# Side-chain changes in a minibinder against a Crp/Fnr family regulator

The target was a Crp/Fnr family transcriptional regulator from an Anaerolineae bacterium.

Target sequence: MTMSTIEKVLFLKTVPLFEQLHSEELVGVAQIAHQVLIRANQTFVEQGDRSEALFIIVAGEANAVIKHVGQVSRVGPKSTIGDIAIVSDGPHSSSYVSTTDITALKIDYDDFWALMNEQPKISFGIIKVLVHHLNVVIEKLQMQQPSRRGLTNMPLDIWNALEQLS

Starting binder: DDSYEAYLLEAMREYVEAFAYYLVVRSFVERLNASEELYELLEEAEERLEQARERFREVLEEAREEEEREQ

All structures and binding effects here were computed rather than measured, and the predictions may be mistaken.

## R31->Q

The first mutant, R31->Q, ranked lower than the starting design. In the binder's first helix, R31 had formed a salt bridge with target D89 and rested against target W113. With glutamine, the model could not place the binder reliably, perhaps because a shorter, neutral side chain cannot replace that charge pair.

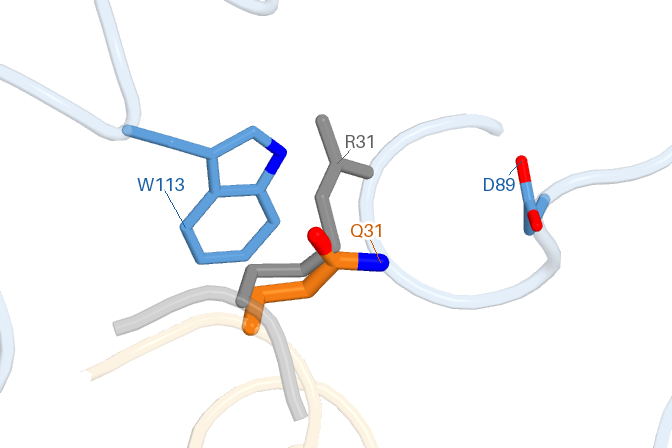
R31->Q near target D89 and W113, with the old side chain in gray, the new one in orange and target residues in blue. The close-ups each come from a single predicted structure, whose polar contacts are dashed; the text counts only contacts that most of the models share.

## F28->V and E37->D

Combining F28->V with E37->D was predicted to diminish binding. Binder F28 had filled a largely hydrophobic pocket formed by target I86, W113, M116, S123, I126, I127 and L130, while E37, in the second helix, lay against target F124. The mutant had no dependable pose. Valine would probably leave much of the pocket empty, though the two changes were not tested separately.

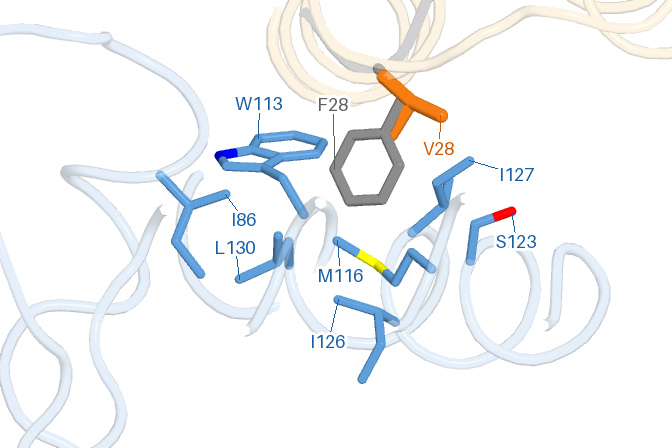
F28->V laid onto the earlier pose, among target residues including I86, W113 and L130.

## Y15->D

Y15->D left the ranking about where it was. The first-helix tyrosine had touched target W159 and L162 and hydrogen-bonded to E163. Aspartate made no lasting contact, although binder L38 gained one with target F124. The tyrosine's interactions seemed dispensable, but the starting design remained the running best.

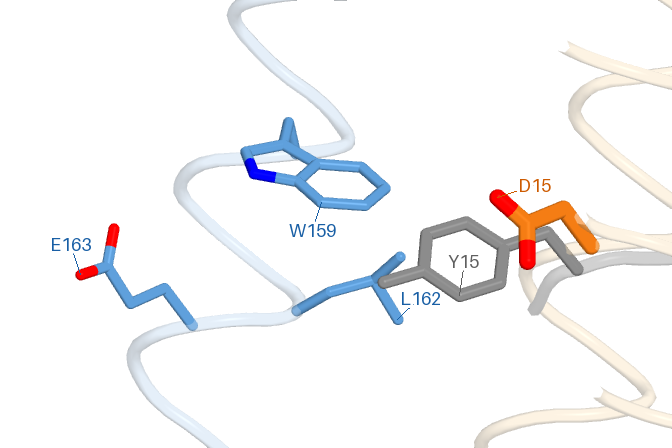
Y15->D beside target W159, L162 and E163.

## F56->Y

The F56->Y mutant ranked higher and became the running best. Both rings lay against target P155 from the binder's second helix. Tyrosine adds a hydroxyl, but no new hydrogen bond appeared, so the contacts did not explain the gain.

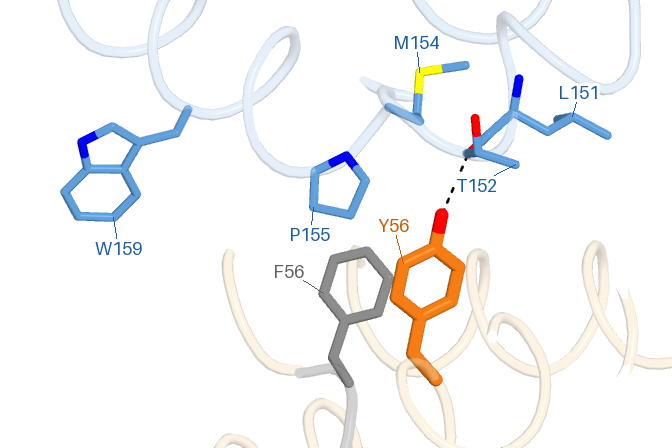
F56->Y near target M154, P155 and W159.

## A20->W

With A20->W, the binder was less likely to bind, by the model. Alanine, midway along the first helix, had touched only target L134. Tryptophan also reached target I84, V87 and V131 and hydrogen-bonded to the L130 backbone, but binder M12 lost contact with target M154. The bulky ring may have disturbed how the helix sat, showing that added contacts need not improve a design.

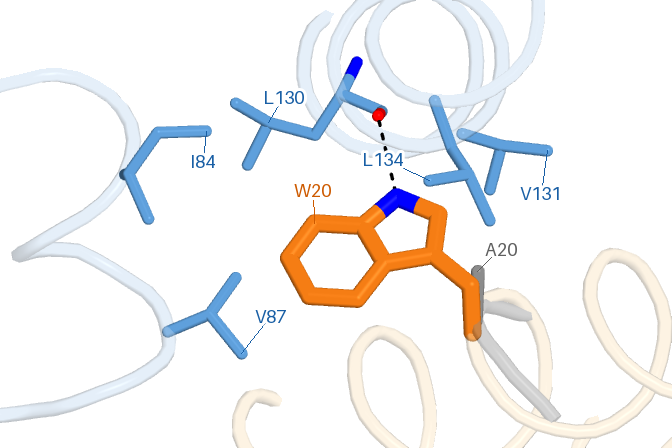
A20->W near target I84, V87, L130, V131 and L134, with the old binder laid onto the new pose.

## M12->E

M12->E was predicted to boost binding and was carried forward. In the running best, this first-helix methionine had touched target Q142, L151 and M154, whereas glutamate kept only L151. An acidic group might suit the nearby target loop, which carries R148 and R149, but no salt bridge appeared to support that idea.

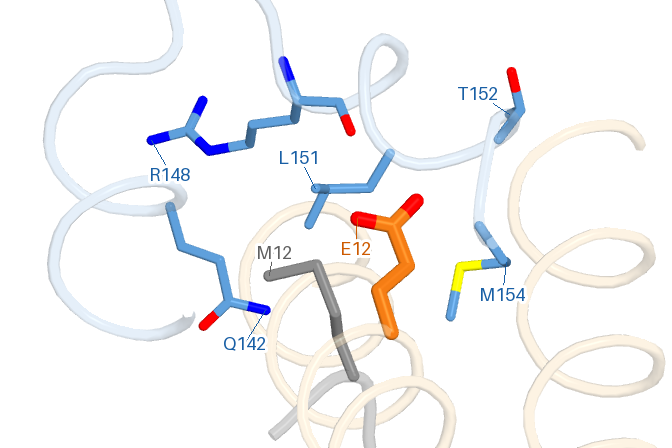
M12->E near target Q142, R148, L151 and M154.

## S27->Y

The S27->Y mutant ranked far worse than the running best. Binder S27, beside the pocket-filling F28, had nestled against target V87 and hydrogen-bonded to its backbone. With tyrosine, no trustworthy pose emerged. Serine's hydroxyl sits close to its own helix, and a large ring probably could not fit where the two proteins approached so closely.

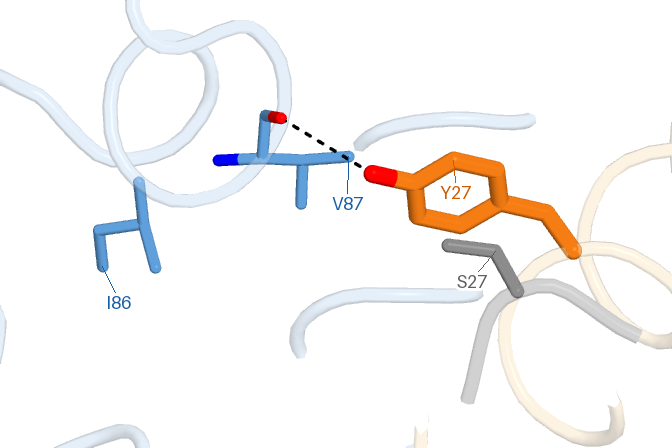
S27->Y beside target I86 and V87.

## Y56->L

Y56->L made little difference to the ranking and was not kept. By this stage, binder Y56 had no persistent contact with the target, and leucine made none either. Neither the ring nor its hydroxyl appeared necessary, which left the earlier gain at this position unexplained.

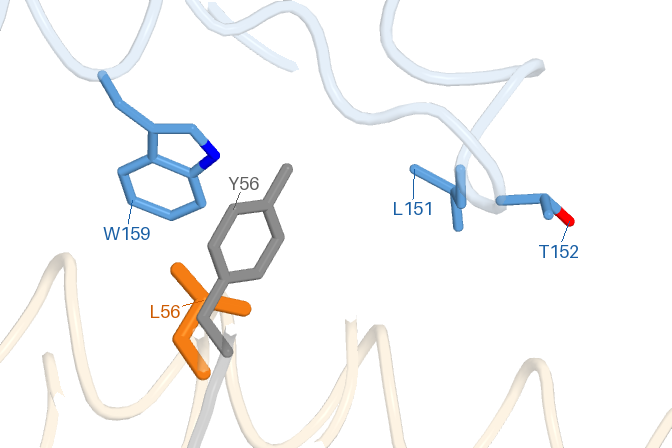
Y56->L near target L151, T152 and W159.

## F19->Y and R31->Q

Together, F19->Y and R31->Q ranked lower. In the first helix, F19 had rested on target I158, while tyrosine only grazed P155, I158 and W159. Binder Q31 still touched target W113 but lacked arginine's salt bridge to D89 and hydrogen bond to the I86 backbone. R31->Q had already ranked lower alone, making it the likelier cause.

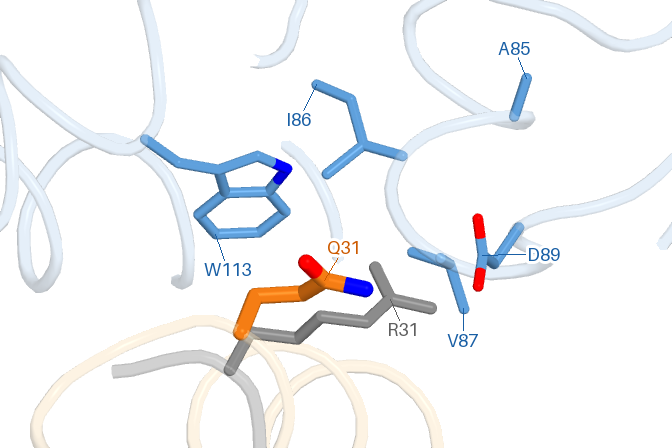
R31->Q near target I86, D89 and W113.

## L23->R

L23->R made binding more likely, by the model, and gave a new running best. The first-helix leucine had only brushed target V87 and I158. Arginine lay against target W159 and formed a salt bridge with E163. Elsewhere, binder L9, Y15 and F28 gained contacts with target Q142, P155 and V87, respectively. A polar residue may have suited this loosely packed position better than leucine, though the source of the gain was uncertain.

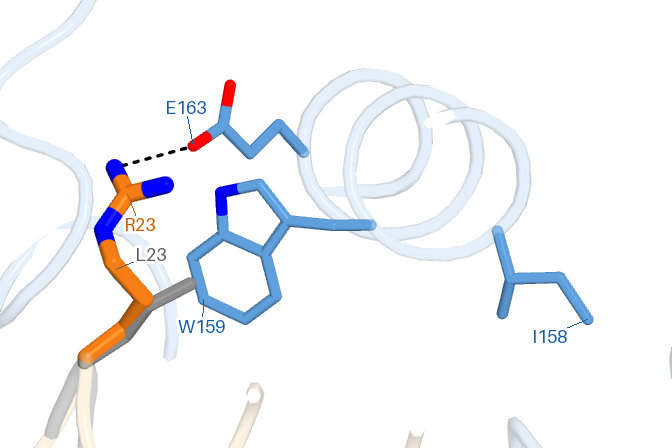
L23->R near target I158, W159 and E163.

## L9->F and V16->M

The mutant carrying L9->F and V16->M ranked better, and both first-helix changes were kept. Like leucine, F9 touched target Q142 and hydrogen-bonded to it through the binder's backbone. M16 retained valine's contacts with target I138, M154 and I158 and also reached Q142, as did binder R13. Methionine's longer, flexible chain may have filled this patch better, but neither change was tested alone.

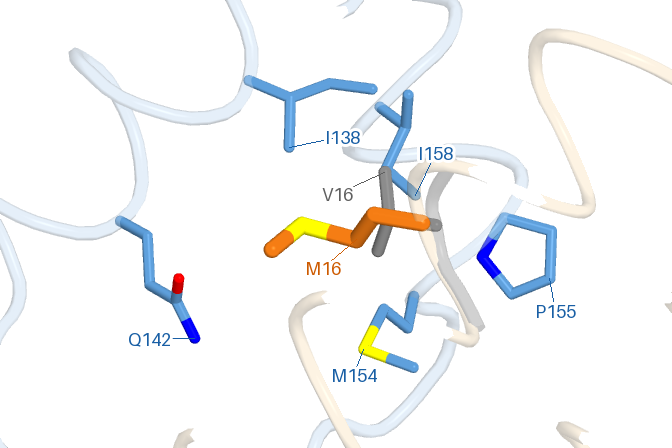
V16->M among target I138, Q142, M154 and I158.

## L8->I and F9->Y

The ranking held roughly steady with L8->I and F9->Y, so neither was adopted. Near the binder's N-terminus, L8 had skimmed target R148, and isoleucine skimmed R149 instead. Y9 preserved the packing and hydrogen bond with target Q142, as expected for a bond made by the binder's backbone.

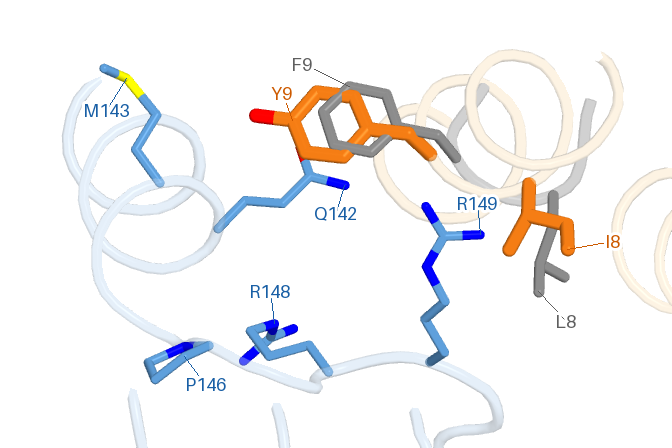
F9->Y and L8->I near target Q142, R148 and R149.

## E17->K

Reversing a charge with E17->K left predicted binding essentially unchanged. Both first-helix side chains lay against target N135 and I138. Lysine added a salt bridge to target E139, but binder R13 lost its own bridge to that residue. One charge pair apparently just replaced another, and E17 stayed.

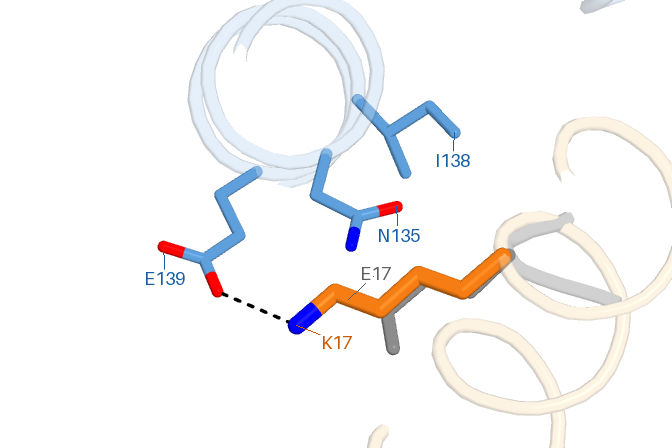
E17->K beside target N135, I138 and E139.

## E37->G

E37->G ranked about level with the running best and was set aside. Glutamate had leaned on target F124, which glycine hardly reached. Binder L38 and L41 also touched that ring and may have made the glutamate's contribution unnecessary.

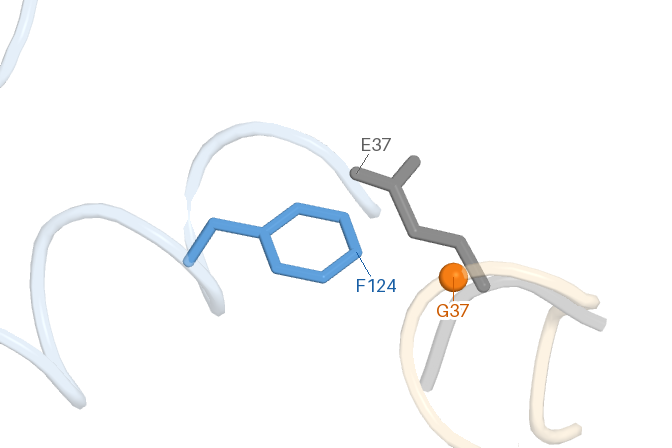
E37->G beside target F124.

## F28->I and E37->T

Pairing F28->I with E37->T ranked worse. Binder I28 kept contact with target V87, W113 and I127 but lost I86, M116, S123, I126 and L130, while T37 still touched target F124. Binder V25 gained target I127, and binder M16 lost target M154. Since position 37 had tolerated even glycine, the underfilled pocket was the more plausible cause.

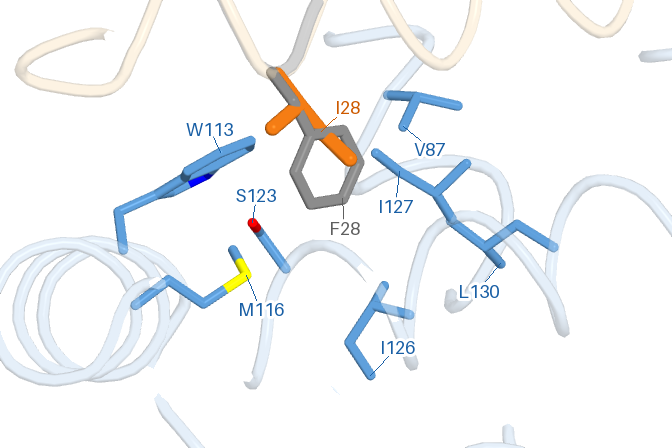
F28->I among target residues including W113, M116, I127 and L130.

## F19->Y

On its own, F19->Y had no clear effect on the ranking and was not retained. Both rings lay against target P155 and W159, although binder R13 lost its salt bridge to target E139 and its packing against Q142. This tolerance further implicated R31->Q in the earlier double mutant.

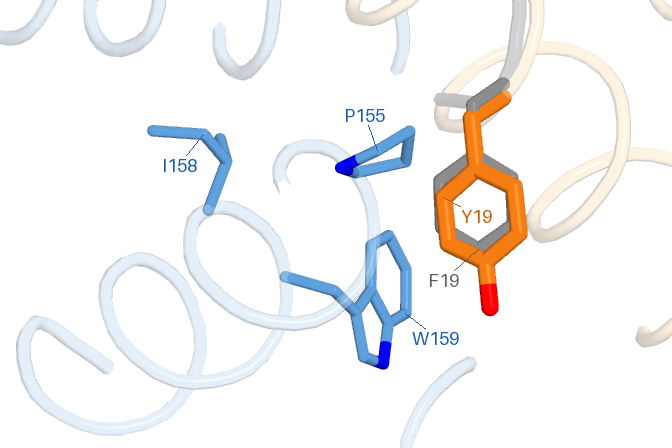
F19->Y near target P155, I158 and W159.

## R23->Q

The R23->Q mutant ranked much like the running best, which kept its arginine. R23 now touched target W159 without bridging to E163, and glutamine only grazed target V87. Contacts from binder Y15 to target P155 and from binder F28 to target V87 also disappeared. The earlier benefit of replacing leucine therefore did not seem to require a positive charge.

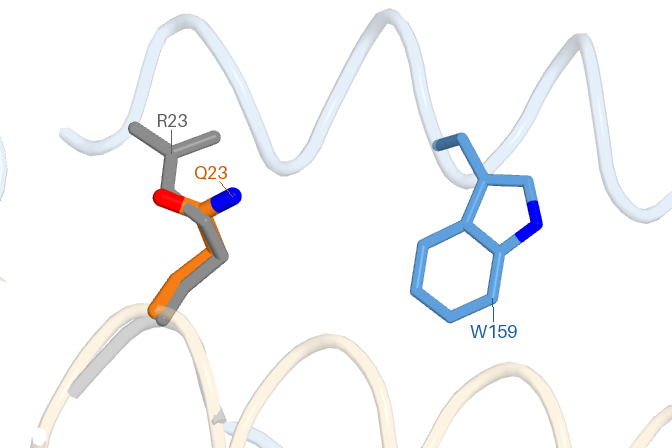
R23->Q near target W159.

## E12->D

Shortening the side chain with E12->D scarcely moved the ranking, and glutamate stayed. Binder E12 had rested against target L151 and M154, whereas aspartate made only glancing contact with Q142, G150 and T152. Their shared acidic character may have mattered more than close packing.

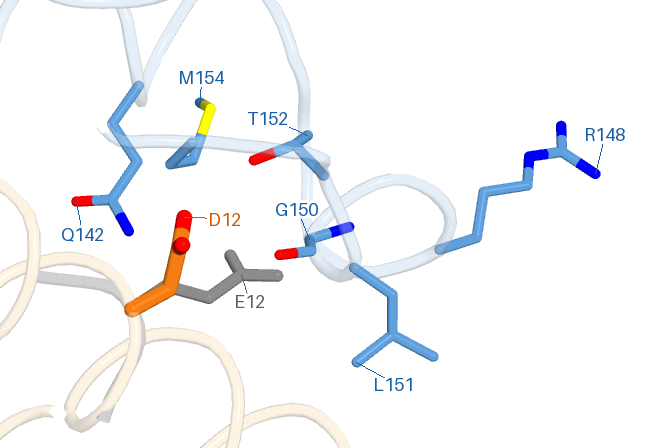
E12->D near target Q142, G150, L151, T152 and M154.

## L41->I

L41->I ranked on a par with the running best and was not carried forward. From the binder's second helix, both side chains touched target F124. They have similar size and hydrophobicity, and this contact apparently accepted either branching pattern.

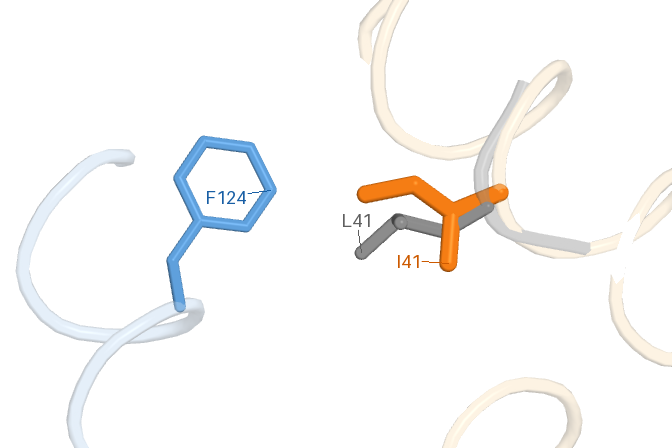
L41->I beside target F124.

## The final design

The best design overall carried L9->F, M12->E, V16->M, L23->R and F56->Y. It ranked far higher than the start, and its interface was predicted with confidence.

Final binder: DDSYEAYLFEAEREYMEAFAYYRVVRSFVERLNASEELYELLEEAEERLEQARERYREVLEEAREEEEREQ

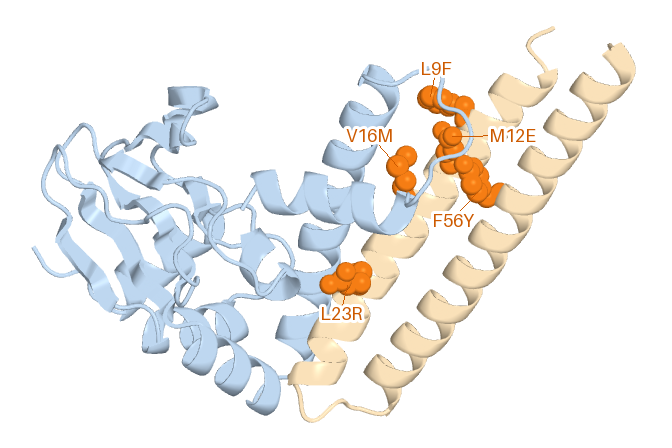
The final complex, with the target in pale blue, the binder in pale orange and side chains that differ from the start as orange spheres.

## What this target wants from a binder

The predictions favored keeping the core of the first helix intact. This meant a large aromatic side chain at binder position 28 for the pocket around target W113, I127 and L130, and arginine at 31 to pair with target D89. It also meant small residues close to the target: serine at 27 against V87 and alanine at 20 against L134. Binder V24 and L32 added hydrophobic contacts nearby but were never varied.

The predicted gains came outside that core, from an acidic residue at binder position 12, a polar one at 23, and F9 together with M16 near target Q142. Tyrosine at 56 also helped, for unclear reasons, and leucine did about as well. Positions 15, 17, 19, 37 and 41 each tolerated the single change tried there.

The model argued against bulky rings at 20 or 27, against glutamine at 31 and, less directly, against smaller branched residues at 28. Extra contacts or a new salt bridge did not reliably raise the ranking, especially when an existing interaction was lost in exchange.